Mutating a minibinder against a Knr4/Smi1-like protein

A phenylalanine, set beside a leucine in a surface loop, was the landmark of this site on a Knr4/Smi1-like domain-containing protein from Ktedonobacteraceae. Nearby lay a glutamate-bearing helix and a cysteine-containing turn. All structures and binding effects here were computed, not measured, and may be mistaken.

Target sequence: MDSDHQYDDLLTRIRAHWRPSIFPPATEEQVQETERQLGFPLPPLLRLLYTEIANGGFGPGEGIVGTPGGFRMTTPSLFDGPKLDIVQSYRREISEAQTLLHLEDYEEIPCTLNVWYNLGNVWEERAIQSYHYELPDHAWPTYMLPLCYHGCTCFTSIDAISGRLFNERNECVAASLEKWFENRLAGARM

Starting binder, 92 residues: SREEIRKAGERVKKAIKEGDPDRGKLSGELARLVFEQAGASNEDAEEVIKLVEQGKLDEAEEKIKKVVREKGYQSFRIAFRAVQELKALVAQ

Predicted complex (target, then binder):
């Protein structure tokens, strides 16, 4: 019931630190539709940020990307990439990876993914069967969400399964979204 | 750095718009910064940079596709987009 209050201090600090977004908080219906369109749940803290603070448009860089109807993030680019919501951004990364890799030339490998499901008032981790393409650094990983554009080809993404964050070099820059925000808040105190 | 990329991009836009004879060289320098930012500093990146310098943007795009398919370098995806943007800019 009150497990989500573990982020209350962080949410308060986020609201105080960045300018208020022009987008209102996302409705539960907007978040549920977003998860349906993605085909997997949003990271729990990201979901709370959308419903408790704003539908994107706050935080570092340009601001975090919103759901459909919220803040649209610049596609990482040299000059002026299209402005896309989180669903459009994810689909573009997947579509571009498929085009570049010519996927019929690559081997699909069955794997087991552990994902969290909401089973009423309890979350349960369940194994599902999925596929990935076995090449080093080759594709936009399944479940990797574009999160935040910092300009000039620099961006942050979040793995919806592990909650880890990665930069444009595919380097892990934070173990969790909570830590990512804490690092940004700490830097701003200088 | 982001600032270096921003400044180099402004120079390239101006050079292309004005027909500057150095636009190829400036485009190559920009491509190098993009690769450096993405962490790609190898012979494949150098080949792409050279093709960009020569204005051979279709060939640069095809080289990037080949590298991505054979070696899987995610960092070349941003370069792929950059080449597409340069092609669009030149076409104006």
């Amino acid at each position: 019931m009150d497990s989500d209050h573990q982020y209350d201090d962080l949410l308060t600090r986020i609201r105080a630190h960045w300018r208020p977004s022009i987008f209102p908080p996302a409705t539960e219906e907007q978040v549920q539709e977003t998860e349906r369109q993605l085909g997997f749940p949003l990271p729990p803290l990201l979901r709370l940020l959308y419903t408790e603070i704003a539908n994107g448009g706050f935080g570092p860089g340009e601001g975090i990307v919103g759901t459909p109807g919220g803040f649209r993030m610049t596609t990482p680019s040299l000059f002026d990439g299209p402005k896309l919501d989180i669903v459009q951004s994810y689909r573009r990364e997947i579509s571009e990876a498929q085009t570049l890799l010519h996927l019929e030339d690559y081997e699909e490998i069955p794997c087991t993914l552990n994902v969290w499901y909401n089973l009423g008032n309890v979350w349960e981790e369940r194994a599902i069967q999925s596929y990935h393409y076995e090449l080093p650094d080759h594709a936009w990983p399944t479940y990797m969400l574009p999160l935040c554009y910092h300009g000039c080809t620099c961006f942050t993404s979040i793995d919806a399964i592990s909650g880890r964050l990665f930069n444009e070099r595919n380097e892990c820059v934070a173990a969790s979204l909570e830590k990512w925000f804490e690092n940004r808040l700490a830097g701003a105190r200088m | 750095s982001r600032e270096e990329i921003r400044k180099a991009g402004e120079r390239v836009k101006k050079a292309i718009k004005e027909g500057d004879p150095d636009r190829g060289k400036l485009s190559g320098e920009l491509a190098r910064l993009v690769f450096e930012q993405a962490g790609a500093s190898n012979e494949d990146a150098e080949e792409v940079i050279k093709l960009v310098e020569q204005g051979k943007l279709d060939e640069a795009e095809e080289k990037i596709k080949k590298v991505v398919r054979e070696k899987g370098y995610q960092s070349f995806r941003i370069a792929f987009r950059a080449v597409q943007e340069l092609k669009a800019l030149v076409a104006q």

The first variant put glutamine in place of Arg2, arginine in place of Gln37 and glutamine in place of Glu85 in the binder. It scored far below the starting design, which remained the parent sequence. Gln2 traded a backbone hydrogen bond with the target's His150 for one with Gly151 and left Cys154. Arg37 lost the bonds to the target's Glu168 and Arg169. Gln85 still bonded to the backbone of target Leu78 and Phe79, but lacked the charge that generally strengthens such bonds.

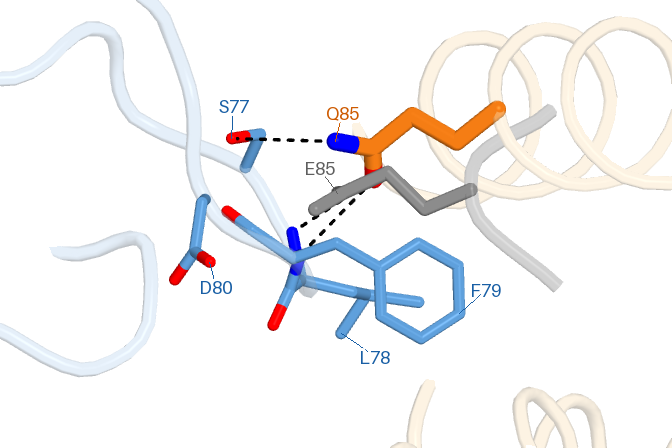
Glutamine in place of binder Glu85 near Ser77, Leu78 and Phe79, with the old side chain gray, the new one orange and target residues blue. Here and below, any dashes link polar atoms that lie close in one sampled model; the description keeps to bonds found in a majority of the models.

Next came alanine in place of Arg69, lysine in place of Arg77 and tyrosine in place of Phe80. The variant ranked better and became the parent sequence. On binder helix 5, Lys77 exchanged arginine's contact with target Trp140 for a salt bridge to Glu93, while Tyr80 stayed against Leu100. Ala69, on helix 4, gave up most contact with target Leu101 and His102. The new charge pair was a plausible source of the gain, though no mutation was tested alone.

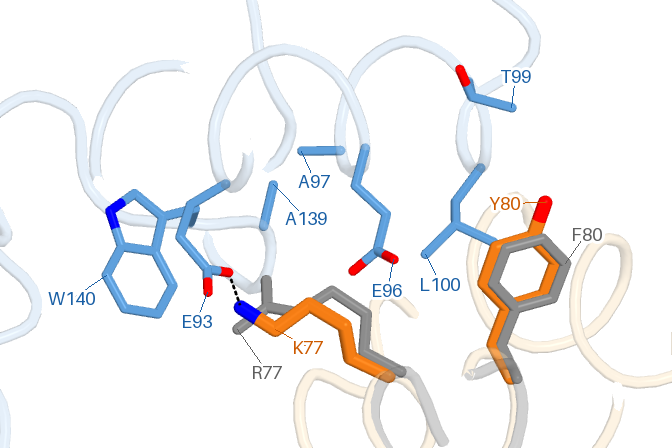
Lysine in place of Arg77 and tyrosine in place of Phe80, near target Glu93, Glu96, Leu100 and Trp140.

With arginine in place of Ile5 and glutamate in place of Ala38, the modelled interaction became much weaker. Ile5, on helix 1, had rested against the target's Cys152, which arginine only grazed. Glu38 formed no salt bridge with target Arg169, and binder Glu36 lost its backbone bond to that residue. The cysteine may have suited a compact nonpolar partner better.

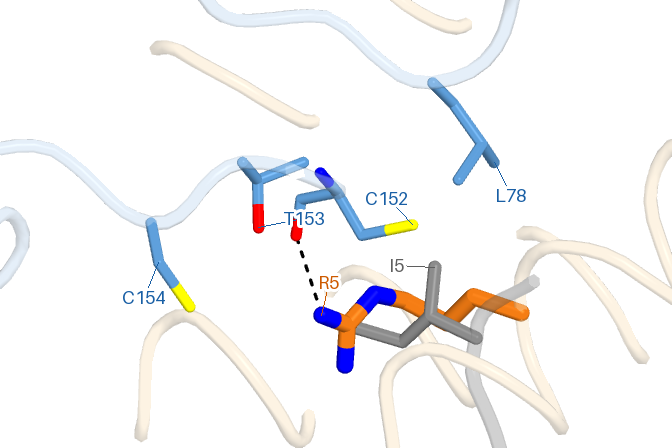
Arginine in place of Ile5, near target Leu78, Cys152 and Thr153.

Tryptophan in place of both Gln37 and Val68, with leucine in place of Glu85, ranked far worse. The complex could not be modelled reliably, leaving only the old contacts as clues. Leucine's side chain could not accept Glu85's hydrogen bonds from the target backbone, and the tryptophans may have been too bulky beside target Cys154 and Leu101.

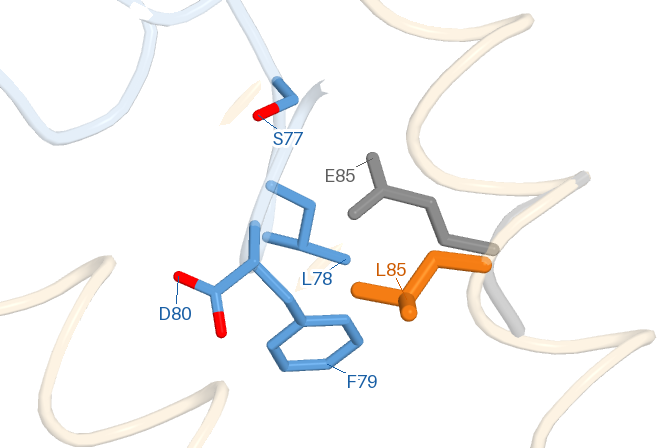
Leucine in place of Glu85, with the variant laid onto the earlier design's pose near target Ser77, Leu78 and Phe79.

A variant with lysine in place of Arg2, valine in place of Ala69 and arginine in place of Glu85 scored far below the parent sequence. Its placement was also uncertain. Arginine donates hydrogen bonds, so it was probably a poor match for the backbone NH groups of target Leu78 and Phe79.

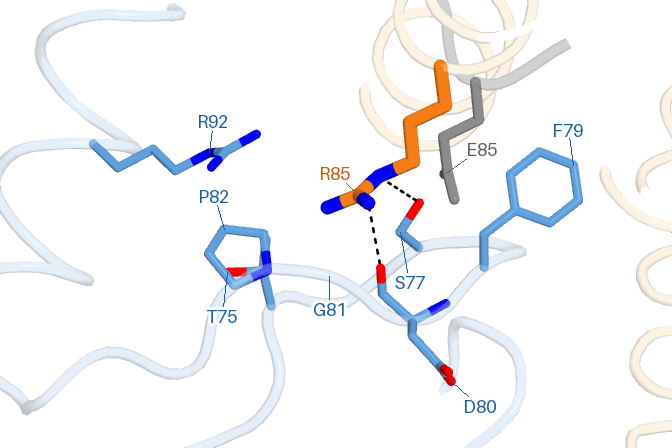
Arginine in place of Glu85, near target Ser77, Phe79 and Asp80.

Glutamate in place of Lys13 and phenylalanine in place of Ala82 greatly weakened the modelled interaction. Lys13, on helix 1, had lain against the target's Phe79, whereas the shorter, acidic glutamate hardly reached it. Phe82 met target Leu78 as alanine had, so its extra bulk found no new partner.

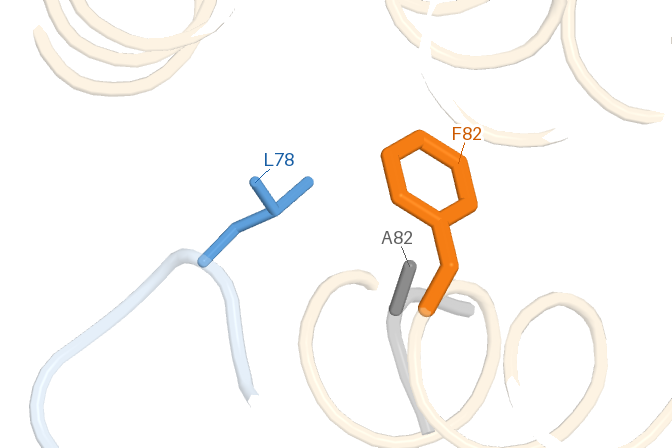
Phenylalanine in place of Ala82, beside target Leu78.

Leucine in place of Lys65, isoleucine in place of Ala69 and lysine in place of Leu86 ranked much worse, with no dependable binding pose. Positions 65 and 69 had only skimmed the target's Leu100 and Leu101. Leu86 had nestled against target Leu78 and Phe79, where a charged side chain was likely unwelcome.

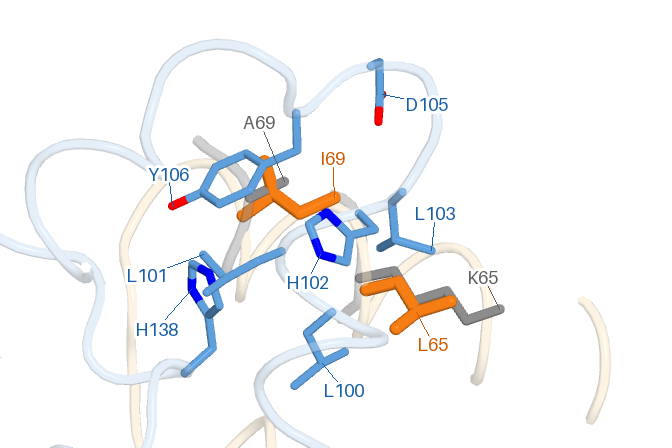
Isoleucine in place of Ala69 and leucine in place of Lys65, near target Leu100, Leu101 and His102.

Glutamate in place of Gln37 and phenylalanine in place of Leu86 scored well below the parent sequence. Phe86 preserved contact with the target's Leu78 and Phe79. Glu37, on helix 2, lost glutamine's contact with target Cys154 and its bonds to Glu168 and Arg169. Replacing a hydrogen-bond donor with a negative charge beside Glu168 probably caused repulsion.

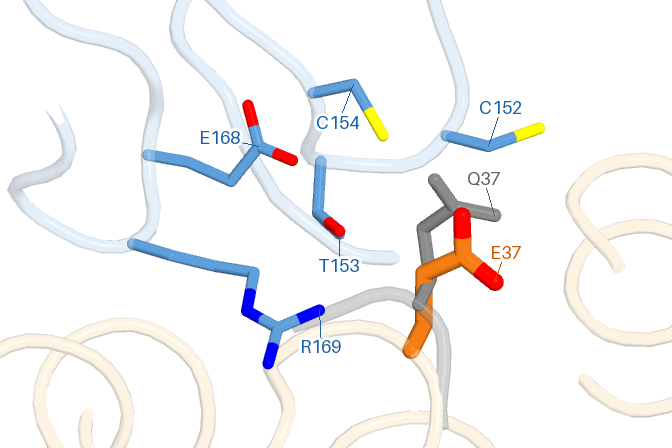
Glutamate in place of Gln37, near target Cys154, Glu168 and Arg169.

The modelled interaction was far weaker with leucine in place of Arg6 and alanine in place of Gln74. Leu6 still met the target's Cys152, although binder Ile5 slipped off it. Gln74, on helix 5, had touched target Trp140 and hydrogen-bonded to Asn170, and alanine's methyl group did neither.

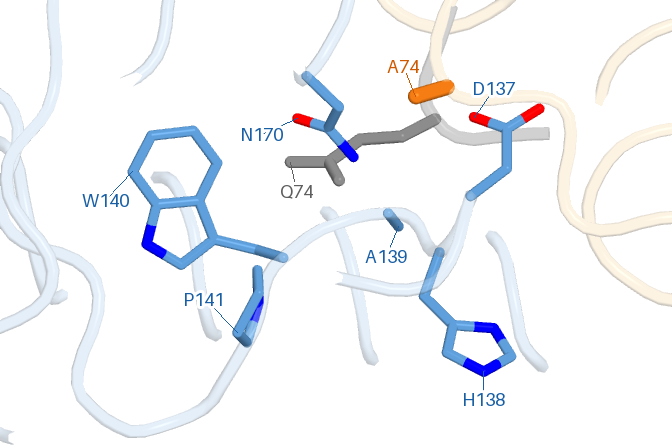
Alanine in place of Gln74, near target His138, Trp140 and Asn170.

Tryptophan in place of Ala38, paired with glycine in place of Arg81, ranked far worse. Trp38 gained a hydrogen bond to the target's Thr153 and contact with Phe155 and Glu168. Glycine, however, erased Arg81's salt bridges to target Glu93 and Glu96 and its bond to the Pro76 backbone, and may have loosened helix 5. Binder Lys77 picked up Glu96, but the gains apparently fell short of the losses.

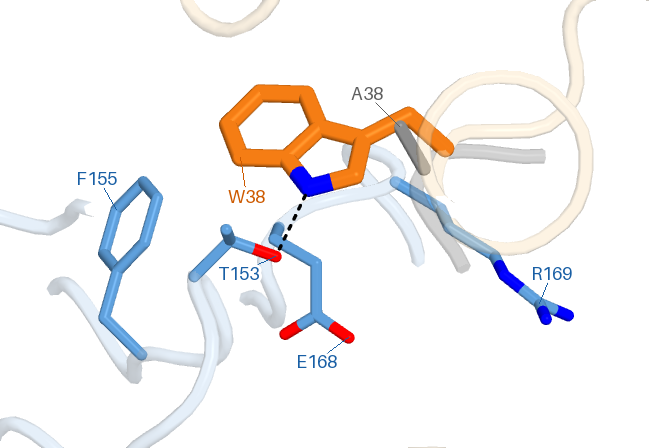
Tryptophan in place of Ala38, near target Thr153, Phe155 and Glu168.

Leucine in place of Arg2, asparagine in place of Gln74 and glycine in place of Ala82 scored far lower than the parent sequence. Leu2 stayed against the target's Cys152 and Cys154 but lost the bond to the His150 backbone. Asn74, one carbon shorter than glutamine, no longer bonded to target Asn170, and Gly82 scarcely met Leu78.

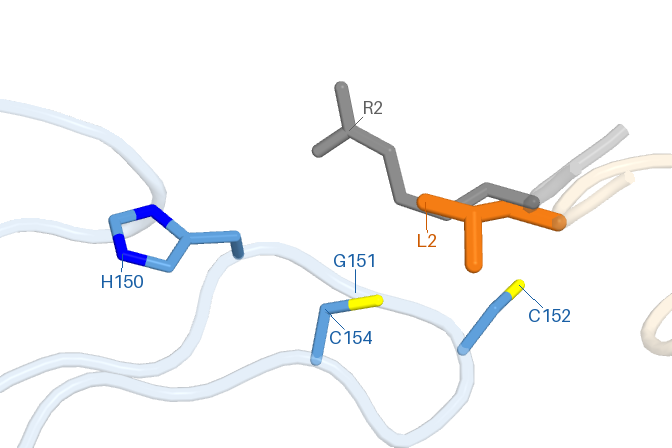
Leucine in place of Arg2, near target His150, Cys152 and Cys154.

Methionine in place of both Val34 and Glu85, with asparagine again in place of Gln74, ranked much worse. No trustworthy complex emerged. Val34 had been only marginally in contact with the target's Leu78, so the likelier costs were losing Glu85's carboxylate and shortening Gln74.

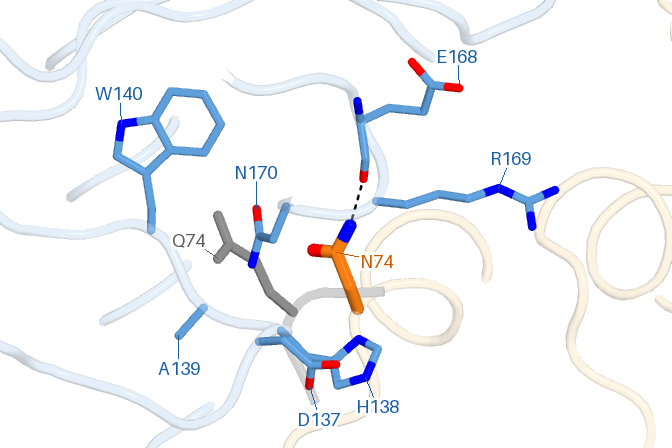
Asparagine in place of Gln74, near target Trp140, Glu168 and Asn170.

Tyrosine in place of Leu30, arginine in place of Ala38 and histidine in place of Val68 left the modelled interaction far weaker and the pose unresolved. Leu30 and Val68 had supplied nonpolar contact with the target's Leu78 and Leu101, respectively. All three replacements were larger and more polar, so crowding was possible but unproven.

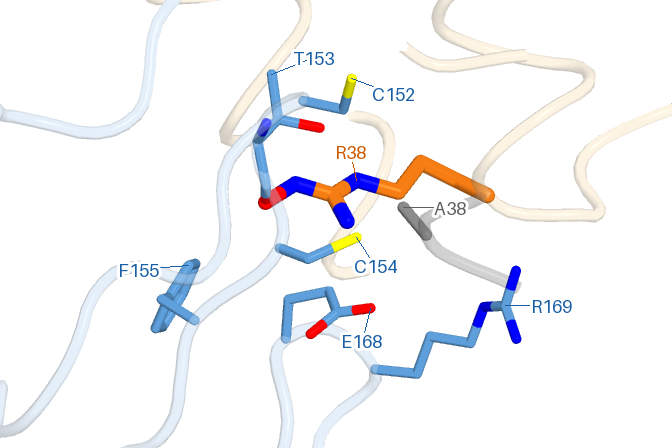
Arginine in place of Ala38, near target Phe155, Glu168 and Arg169.

A variant carrying methionine in place of Gln37, arginine in place of Gln74 and glutamine in place of Glu85 scored far below the parent sequence. It too lacked a reliable pose. Each mutation altered a residue that had hydrogen-bonded to the target, and methionine could not stand in for Gln37 as a donor to target Glu168.

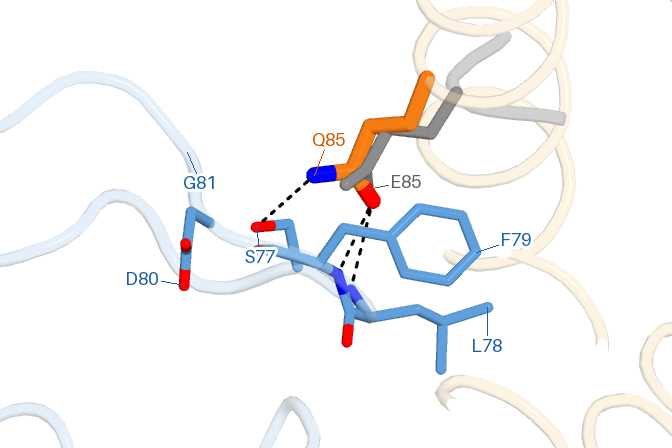
Glutamine in place of Glu85, near target Ser77, Leu78 and Phe79.

With asparagine in place of Glu36 and phenylalanine in place of Lys71, the variant scored above the parent sequence and replaced it. Asn36 kept the backbone bond to the target's Arg169, and Phe71, on helix 4, had no lasting target contact where lysine had brushed His138. Elsewhere, binder Tyr73 and Gln74 settled against target Pro141, and Lys77 against Glu93. The mutated residues' own contacts did not explain the gain, which may have come from a small reseating of helix 5.

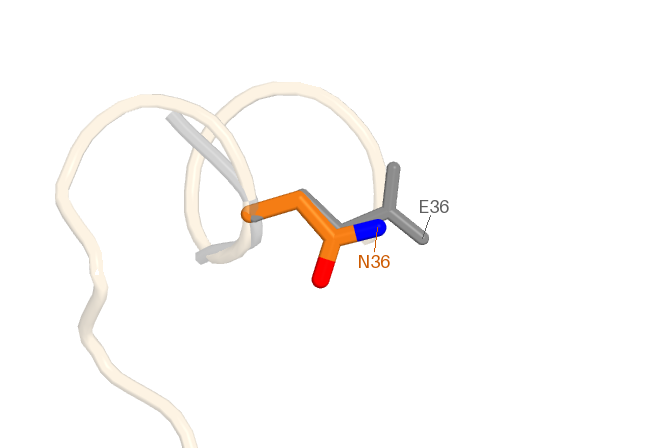
Asparagine in place of Glu36, with no target residue close enough to be drawn.

Tryptophan in place of Asn36, leucine in place of Gln74 and serine in place of Ile78 ranked far worse than the new parent sequence. Trp36 retained the backbone bond, and Leu74 moved from the target's Pro141 to Trp140 and Asn170. Ile78 had filled the space among target Pro76, Thr153 and Phe155. Small, polar serine lost those contacts, probably leaving a gap.

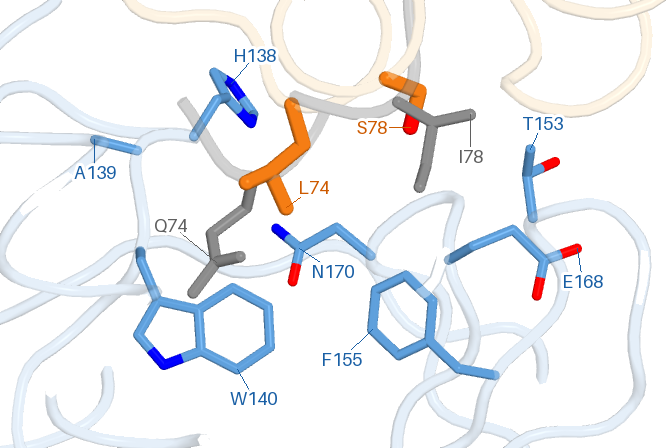
Leucine in place of Gln74 and serine in place of Ile78, near target Trp140, Thr153, Phe155 and Asn170.

Serine in place of Arg2 and lysine in place of Tyr73 made the modelled interaction much weaker. Ser2 lost the target's His150 and Cys154. Tyr73 had lain among target Ala97, Leu100, Ala139 and Pro141 while hydrogen-bonding to Glu96 and the Glu93 backbone. Lysine held none of these, suggesting that this spot suited a ring with a polar tip.

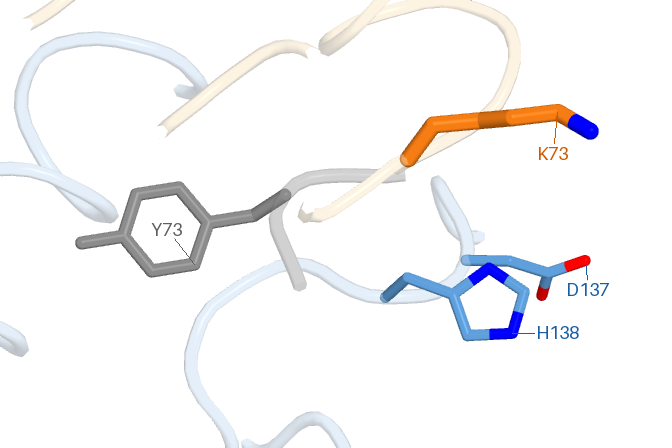
Lysine in place of Tyr73, with the old binder laid onto the new pose near target Asp137 and His138.

Alanine in place of Gly72 and arginine in place of Tyr80 scored far below the parent sequence. Arg80 gained a salt bridge to the target's Glu96 and kept Leu100, but the binder shifted and its Tyr73 lost Glu96 and Pro141. Arginine may have competed for Glu96, or alanine may have strained the binder loop leading into helix 5.

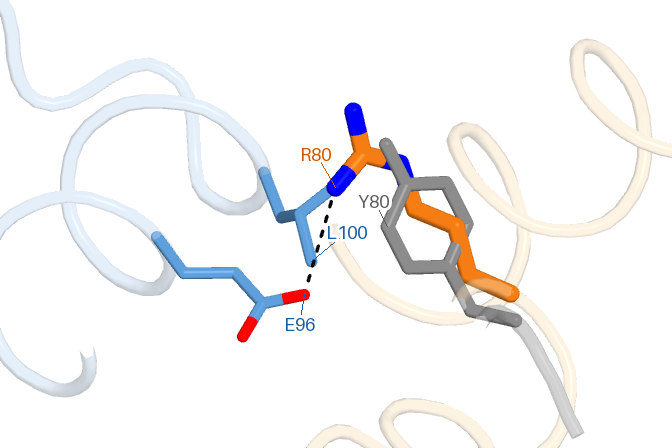
Arginine in place of Tyr80, near target Glu96 and Leu100.

The best design therefore carried Asn36, Ala69, Phe71, Lys77 and Tyr80. It ranked far better than the start, and its interface was predicted with confidence.

Final binder: SREEIRKAGERVKKAIKEGDPDRGKLSGELARLVFNQAGASNEDAEEVIKLVEQGKLDEAEEKIKKVVAEFGYQSFKIAYRAVQELKALVAQ

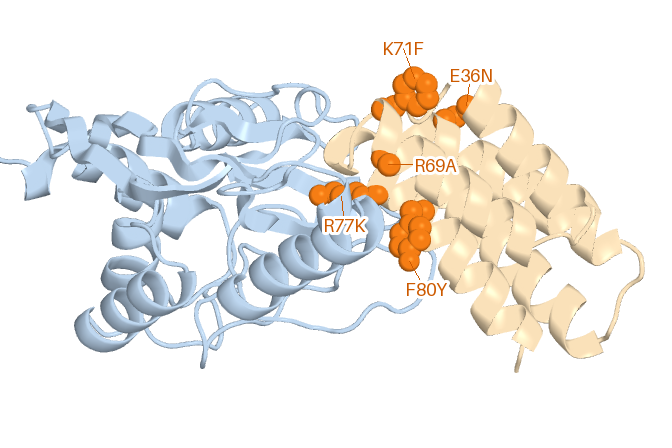
The final complex, with the target pale blue, the binder pale orange and side chains that differ from the start as orange spheres.

Because mutations always came in groups, the preferences at single positions remained inferences. The predictions favored an interface centred on binder helix 5: tyrosine at 73 between the target's Glu96 and Pro141, Lys77 and Arg81 facing its acidic helix, a branched nonpolar residue at 78 against Phe155, and an aromatic at 80 against Leu100. At the target's Leu78 and Phe79, they favored Glu85 to accept backbone hydrogen bonds, surrounded by the binder's Lys13, Leu30, Ala82 and Leu86. Binder Arg2, Ile5 and Gln37 held the region around the target's cysteines and Glu168, and Gln74 was best left alone.

The predictions argued against replacing Arg2, Gln37 or Glu85, even with similar residues, against shrinking Ile78 or Arg81, and against adding charge beside nonpolar patches. A new salt bridge or a bulkier side chain was not favored when established contacts were lost along with it.